Q: The target is the Mth938-like domain-containing protein: MIDSYSFGKIVIDGKEYTNDVIIFPDRVKSGWWRKEGHSLYPEDIEDITKESPEVLVVGTGAYGRLSIPSKTREYIKSDGIEIIAEKTEEACKTYNDLKDEKKTIAALHLTC

The starting antibody Fv, with its heavy (HC) and light (LC) chains each numbered sequentially, is: VH: QVQLQESGPGLVKPSQTLSLTCSFSGFSLSNDKIKPGWIRQPSGKGLEWLAYILGKRKALYNPSLKSRLTISKDTSKNQVSLKITSVTAADTAVYFCARLSNGVFYYWGQGTLVTVSS VL: DIQMTQSTSSLSASVGDRVTITCRASQRIDGVLAWYQQKPGKAVKLLIYYADKLESGVPSRFSGSGSGTDYTLTISSLQQEDFATYFCQQYFLLPFTFGQGTKLEIK

Predicted starting complex, target first:
Amino acid sequence: MIDSYSFGKIVIDGKEYTNDVIIFPDRVKSGWWRKEGHSLYPEDIEDITKESPEVLVVGTGAYGRLSIPSKTREYIKSDGIEIIAEKTEEACKTYNDLKDEKKTIAALHLTC
Amino acid sequence: QVQLQESGPGLVKPSQTLSLTCSFSGFSLSNDKIKPGWIRQPSGKGLEWLAYILGKRKALYNPSLKSRLTISKDTSKNQVSLKITSVTAADTAVYFCARLSNGVFYYWGQGTLVTVSS
Amino acid sequence: DIQMTQSTSSLSASVGDRVTITCRASQRIDGVLAWYQQKPGKAVKLLIYYADKLESGVPSRFSGSGSGTDYTLTISSLQQEDFATYFCQQYFLLPFTFGQGTKLEIK
Repeated sequence: MIDSYSFGKIVIDGKEYTNDVIIFPDRVKSGWWRKEGHSLYPEDIEDITKESPEVLVVGTGAYGRLSIPSKTREYIKSDGIEIIAEKTEEACKTYNDLKDEKKTIAALHLTC
Repeated sequence: QVQLQESGPGLVKPSQTLSLTCSFSGFSLSNDKIKPGWIRQPSGKGLEWLAYILGKRKALYNPSLKSRLTISKDTSKNQVSLKITSVTAADTAVYFCARLSNGVFYYWGQGTLVTVSS
Repeated sequence: DIQMTQSTSSLSASVGDRVTITCRASQRIDGVLAWYQQKPGKAVKLLIYYADKLESGVPSRFSGSGSGTDYTLTISSLQQEDFATYFCQQYFLLPFTFGQGTKLEIK
């Protein structure tokens, strides 16, 4: 459960993280790194797609600057995964709402 | 084959609650992969997304109207409903139900006009 | 929210003409855009998704292009049935937003 989010900081199950994160149903991956800092590519999310979630919630940063290009969205859709992209504050709320009903993974950019 | 049909009151008085229903045929709403939603179009204006259902009961709403909107589904009747509370003349529009996938609206109903007038 | 702008509200054309309709986003949406056709009293029809991919059953005279913030819908040889209003929609970020529409009228 995401307890709080502010620019550059997220608290999940009482633990603070200051780098980008992936929230799996059973664990949190800290230090999520992308090949290009403002664009999401299929190689950045292989750990996510192999888990076969029903929903991937992407937090695109406080200002929505993380791009998810069409080829990455096609990649996610071809695995049957529904993508929801929002600014990270809203993405946190969406994750908390969905996690108990659907197998949901969140990939969250914490800054711009 | 796939058909979405809106049903609404036609006329609603200001401050009342607007209630709309959409009947689905060709798909079962018990299938949680089906994502029904609502879009409206005020006269002579563009389209405005309102809400969609993701899952059994969870929904996403347009933040600009979120406090006034409720979307729900009734799987036994294969219907989706939308309620808008405290309506004003600004809520006068043609209301469409639709089915979306990954943000794209693939199937639309023909729309139903709702007029908010004293 | 991402604002979608269709600067031309109405244009006139003749059957056989090549028609271009434009759409601009207030921030980059990197091809995550759809085009729809609307006729009065009829269900809205999806034409194009991901900026340039043609939906099944849509005639090949329709095409889309663009990147970043600027997108176009092109009808290569206008037919009688193409007189309608056309809307762009971004689905890059919630909330989903639409352009104001461009009405294509018979000259």

A: All structures and outcomes here come from computation, and none from experiment.

Q: HC Leu60 rests against target Ile84. Does the Leu60 to Lys variant bind better or worse than the starting design?

A: Neither; predicted binding is about the same, so the start stays. The lysine forms salt bridges with target Glu86 and Glu90 and a hydrogen bond to Thr94. Lost contacts with target Glu82 and Leu98 may offset these, as may HC Lys35 now lying near the like-charged target Lys102.

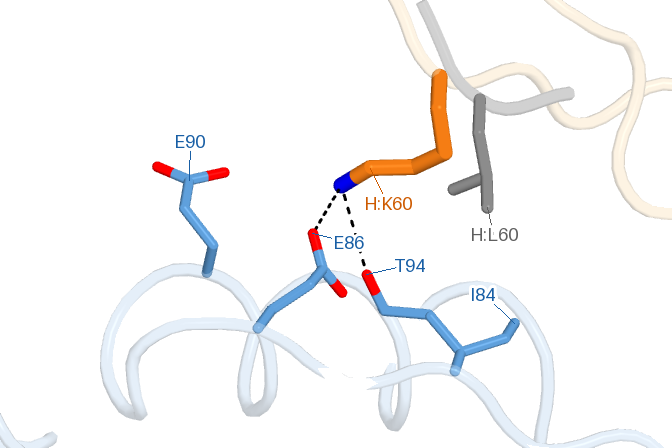
HC Leu60 to Lys, with the old side chain gray, the new one orange, and target Ile84, Glu86, Glu90 and Thr94 blue. The close-ups each come from a single predicted structure, whose polar contacts are dashed; the text goes by what most predictions agree on, which may be fewer bonds.

Q: HC Asn102 hydrogen-bonds to target Glu82 and the backbone of Ile83. What does Asn102 to His do to affinity?

A: It leaves predicted affinity about unchanged and isn't kept. Histidine lies against target Lys77 and Glu82 and hydrogen-bonds to Glu82 and the Ile81 backbone, apparently an even trade.

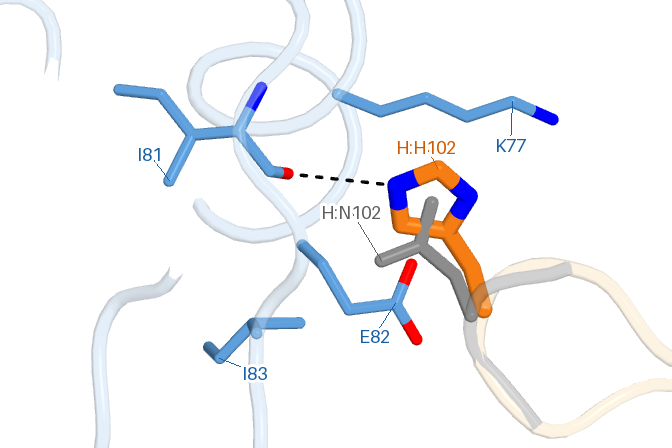
HC Asn102 to His, with target Lys77, Ile81, Glu82 and Ile83.

Q: HC Lys35 touches target Glu82 and forms a salt bridge with it. If we make Lys35 to Glu, do we lose affinity?

A: Yes, predicted affinity falls sharply, and the complex can't be modelled reliably. Putting a negative charge beside target Glu82 probably turns attraction into repulsion.

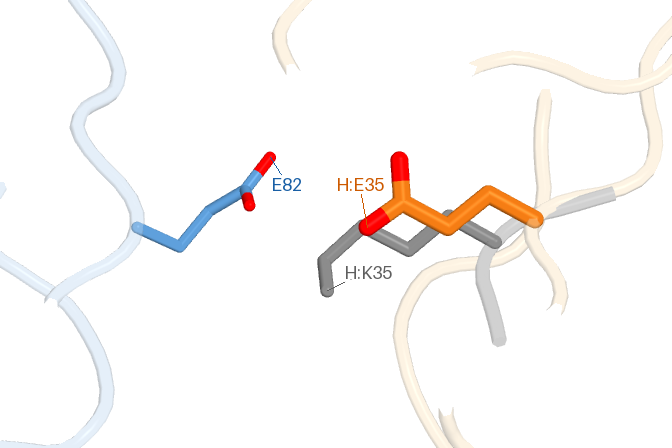
HC Lys35 to Glu, with target Glu82.

Q: HC Leu54 nestles against target Ile84, Leu98 and Lys102. Does the Leu54 to Met variant hold on more tightly?

A: Seemingly not; its modelled grip loosens greatly, and no dependable binding arrangement emerges. Both residues are hydrophobic, so leucine's branched shape may fit better than the longer, more flexible methionine.

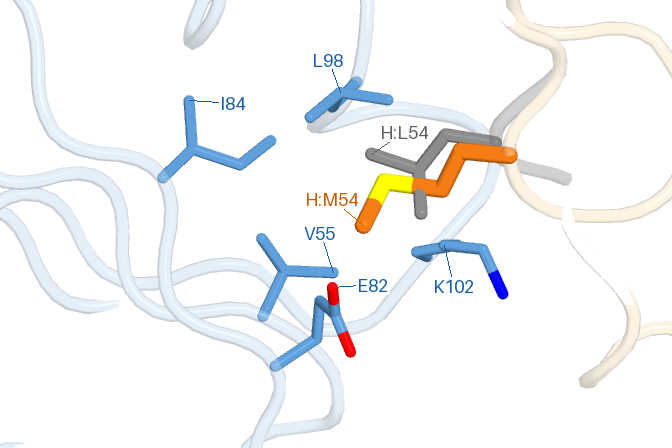
HC Leu54 to Met, with target Ile84, Leu98 and Lys102.

Q: HC Gly55 only grazes target Glu101 and Lys102. Would Gly55 to Asp be a gain or a loss for binding?

A: A large predicted loss, with no trustworthy structure to inspect. Repulsion between the aspartate and target Glu101 is a plausible cause.

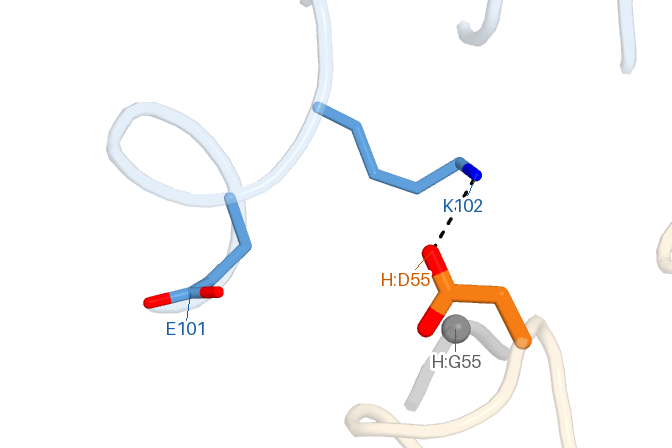
HC Gly55 to Asp, with target Glu101 and Lys102.

Q: HC Lys58 lies along target Asp97, Leu98 and Glu101. Is the Lys58 to Phe variant a better binder?

A: Yes, it's predicted to be far better, and it becomes the best design so far. The ring sits against Thr94, Asp97 and Leu98 on a target helix. Despite its acidic residues, this patch seems to suit a broad, nonpolar side chain.

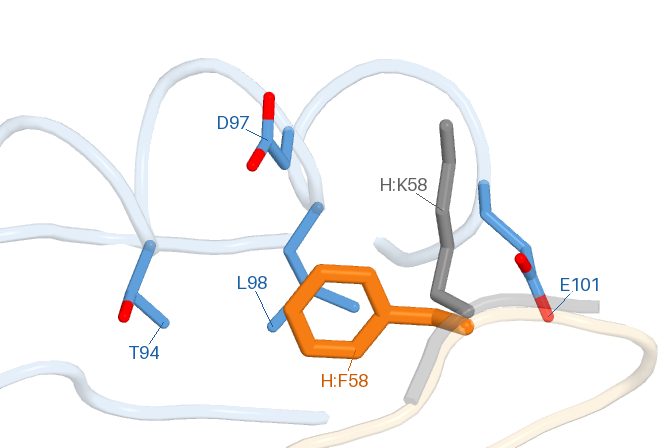
HC Lys58 to Phe, with target Thr94, Asp97, Leu98 and Glu101.

Q: LC Asp30 hydrogen-bonds to target Ser67. Does Asp30 to Ser bind better or worse than the best design so far?

A: Much worse; predicted binding drops steeply. Serine makes the hydrogen bond too, so the contacts don't explain the loss.

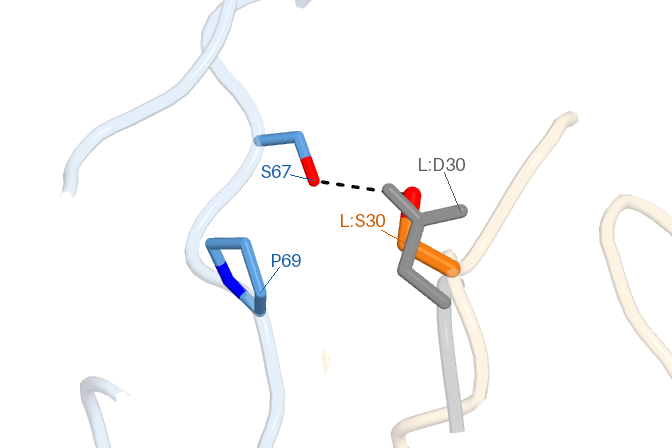
LC Asp30 to Ser, with target Ser67 and Pro69.

Q: LC Lys53 just brushes target Glu74. Tell me what Lys53 to Tyr does to affinity.

A: It lowers the computed affinity. Tyrosine finds no lasting contact with the target, and the lysine's charge may have supplied a loose attraction to Glu74.

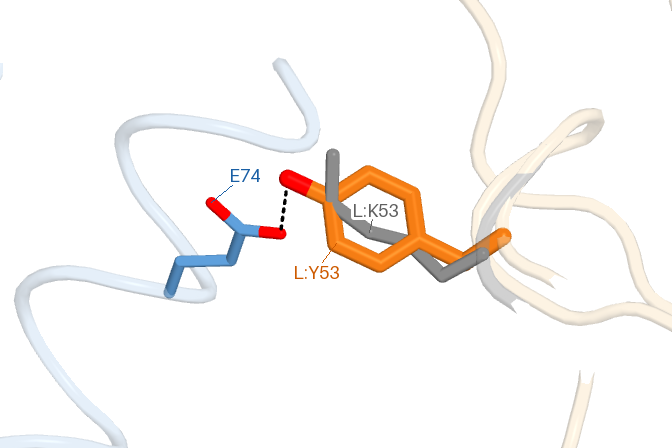
LC Lys53 to Tyr, with target Glu74.

Q: Back at HC Lys35, with its salt bridge to target Glu82, do we lose affinity with Lys35 to Ile?

A: No, we're predicted to gain it, and Ile35 joins HC Phe58 in the best design so far. Isoleucine still touches target Glu82, while HC Asp32 gains a salt bridge to target Lys102 and HC Asn102 settles against target Ile83. A compact, branched side chain may position the nearby loops well enough to outweigh the lost charge pair.

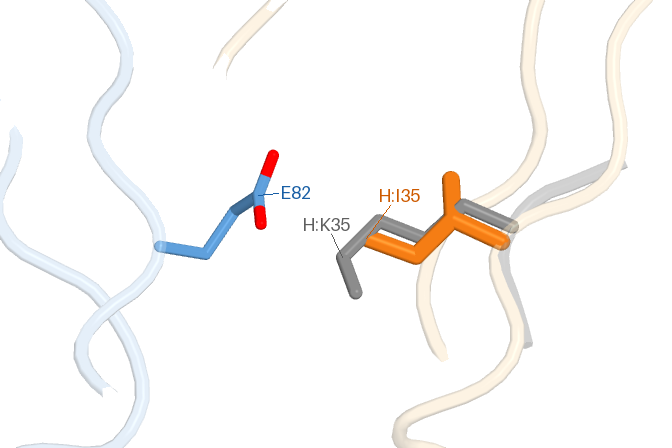
HC Lys35 to Ile, with target Glu82.

Q: In this design HC Leu60 still rests on target Ile84. Does Leu60 to Lys tighten the hold here?

A: Seemingly yes; the modelled grip tightens, making this the best design so far. The lysine pairs with target Glu86 and hydrogen-bonds to Thr94. HC Leu54 also gains contact with target Val55 and Lys102, and HC Asp32 makes a backbone hydrogen bond to that lysine. The earlier contact losses don't recur, suggesting that the benefit depends on HC Ile35, HC Phe58 or both.

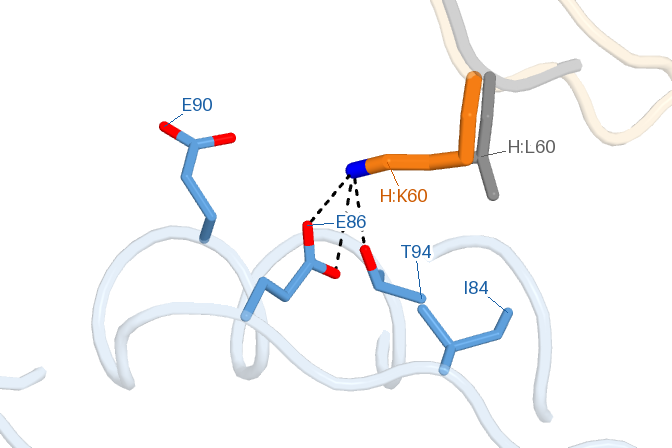
HC Leu60 to Lys, with target Ile84, Glu86, Glu90 and Thr94.

Q: HC Tyr52 hardly reaches target Ile84. Does the Tyr52 to Ile variant bind better or worse?

A: Far worse, by the prediction. Isoleucine has no stable target contact. HC Leu54 shifts from target Val55 and Lys102 to Ile84, and LC Asp30 leaves target Pro69, though LC Lys53 gains a salt bridge to target Glu74. The tyrosine ring probably braces its own loop.

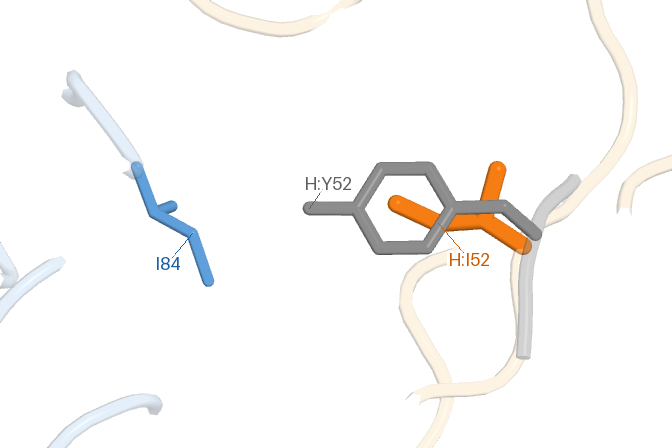
HC Tyr52 to Ile, with target Ile84.

Q: HC Gly55 still skims target Glu101 and Lys102. What does Gly55 to Val do to affinity?

A: Expected affinity stays about level, so glycine remains. Valine presses against both residues, but the backbone hydrogen bonds to them from HC Lys56 and HC Asp32 disappear, perhaps cancelling the gain. Since valine fits, aspartate's problem was more likely charge than size.

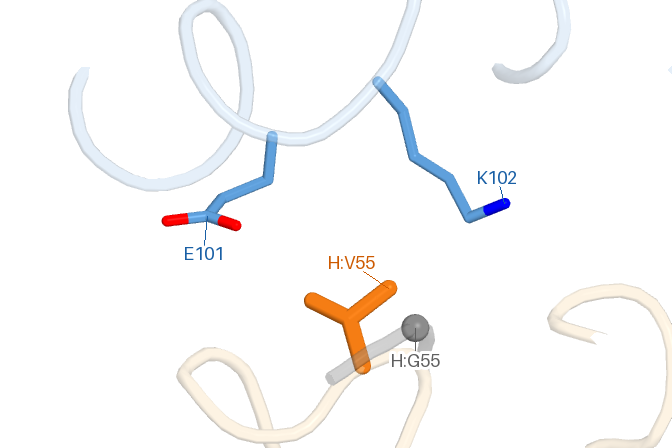
HC Gly55 to Val, with target Glu101 and Lys102.

Q: LC Leu94 touches target Glu86 and shares a backbone hydrogen bond with Ala85. Does Leu94 to Lys cost affinity?

A: Yes, predicted affinity falls. Lysine forms a salt bridge with target Glu86, but the Ala85 bond goes, and LC Leu93 loses touch with target Thr60 and Glu86. A close fit along this strand seems to matter more than an added charge pair.

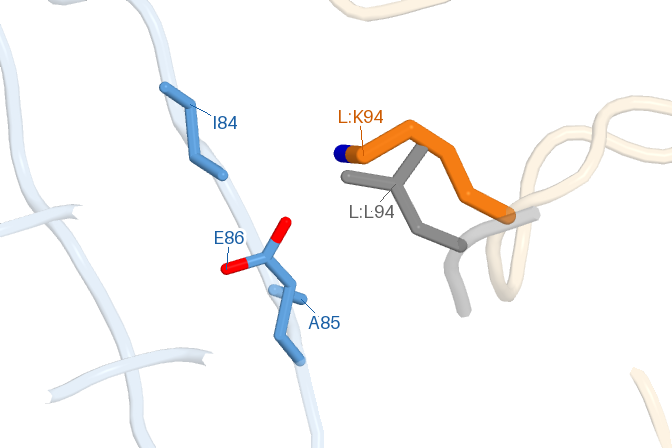
LC Leu94 to Lys, with target Ile84, Ala85 and Glu86.

Q: LC Gly31 makes slight contact with target Ser70. Does the Gly31 to Phe variant hold on more tightly?

A: Seemingly not; its predicted grip loosens. The ring only grazes target Ser70, LC Asp30 loses its backbone hydrogen bond there, and both LC Asp30 and Val32 leave target Pro69. The bulk may distort the loop.

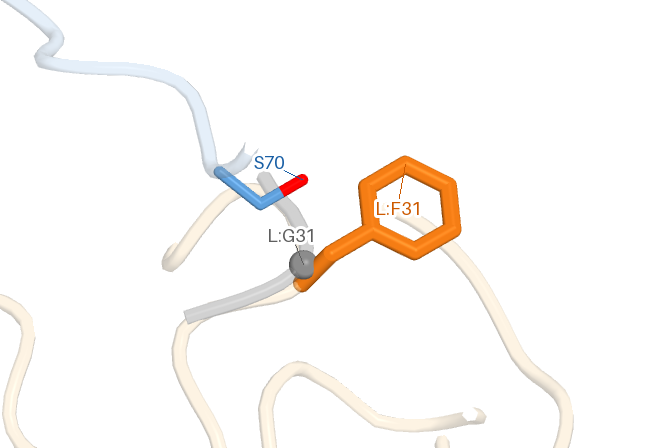
LC Gly31 to Phe, with target Ser70.

Q: HC Phe58 covers target Thr94, Asp97 and Leu98. Would Phe58 to Arg be a gain or a loss?

A: A large loss in computed binding. Arginine forms salt bridges with target Asp97 and Glu101 but gives up Thr94. As with lysine here, a flexible, charged side chain seems a poor substitute for the ring, perhaps because exposed salt bridges must compete with water.

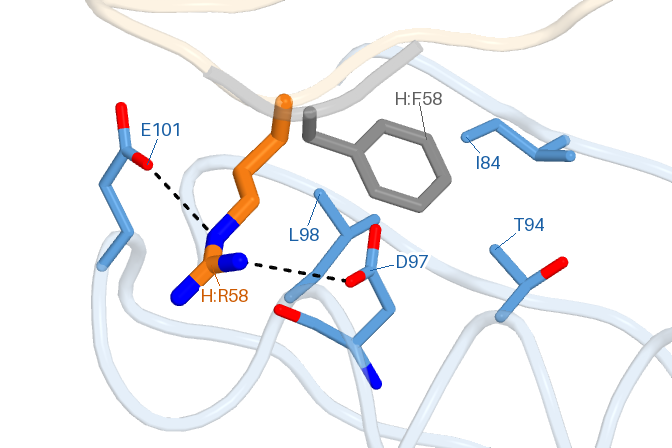
HC Phe58 to Arg, with target Thr94, Asp97, Leu98 and Glu101.

Q: HC Asp32 hydrogen-bonds through its backbone to target Lys102. Is Asp32 to Tyr a better binder than the best design so far?

A: No, they're predicted to be on par, so aspartate stays. Tyrosine keeps that bond, which presumably depends little on the side chain.

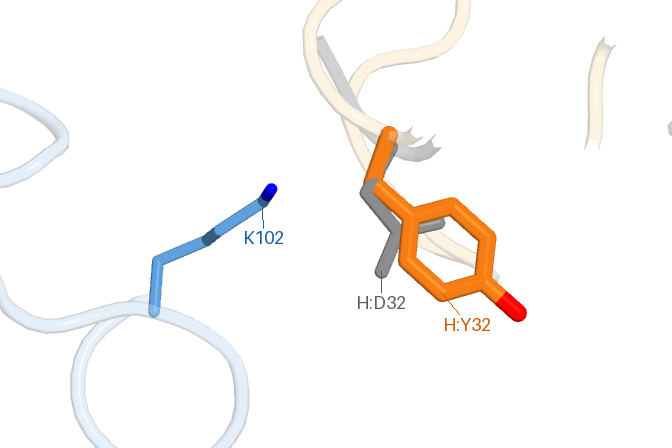
HC Asp32 to Tyr, with target Lys102.

Q: HC Asn102 now touches target Lys77, Glu82 and Ile83, with hydrogen bonds to Ile81 and Glu82. Does Asn102 to Gln bind better or worse?

A: Worse; predicted binding drops. Glutamine keeps the hydrogen bonds but no longer rests against target Glu82, and LC Asp30 and Val32 lose contacts around target Pro69 and Ser70. Its longer, more flexible side chain may shift how the antibody sits.

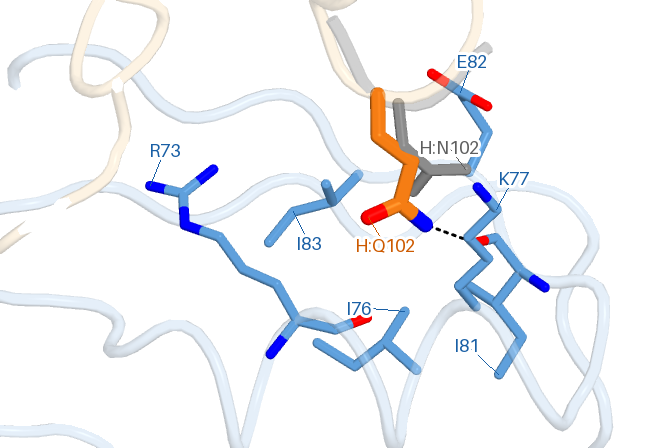
HC Asn102 to Gln, with target Lys77, Ile81, Glu82 and Ile83.

Q: Which design is best overall?

A: The one combining HC Lys35 to Ile, Lys58 to Phe and Leu60 to Lys. It is predicted to bind far better than the start, with a confidently modelled interface.

Its sequence is: VH: QVQLQESGPGLVKPSQTLSLTCSFSGFSLSNDKIIPGWIRQPSGKGLEWLAYILGKRFAKYNPSLKSRLTISKDTSKNQVSLKITSVTAADTAVYFCARLSNGVFYYWGQGTLVTVSS VL: DIQMTQSTSSLSASVGDRVTITCRASQRIDGVLAWYQQKPGKAVKLLIYYADKLESGVPSRFSGSGSGTDYTLTISSLQQEDFATYFCQQYFLLPFTFGQGTKLEIK

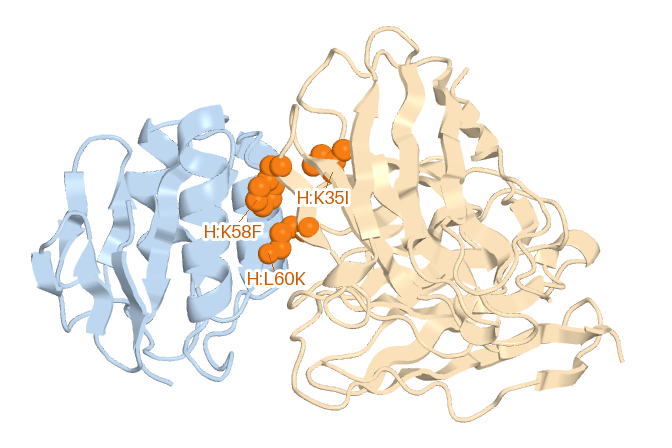
The final complex, with the target pale blue, the binder pale orange and the side chains that differ from the start as orange spheres.

Q: What does this target want from a binder?

A: The predictions favor an aromatic ring at HC 58 against target Thr94, Asp97 and Leu98, and a branched, nonpolar residue at HC 35 beside target Glu82. With those present, they favor lysine at HC 60, reaching target Glu86 and Thr94.

They also favor keeping leucine at HC 54 and LC 94, aspartate at LC 30, and a compact hydrogen-bonding residue such as asparagine at HC 102. HC Tyr52, LC Gly31 and LC Lys53 appear to matter despite little direct contact. LC Tyr50, Tyr91 and Phe92 surround target Arg73, though no variant probes them.

They disfavor acidic residues at HC 35 and 55, near the target's glutamates, as well as bulk at LC 31 and salt bridges gained at the cost of close packing or backbone hydrogen bonds.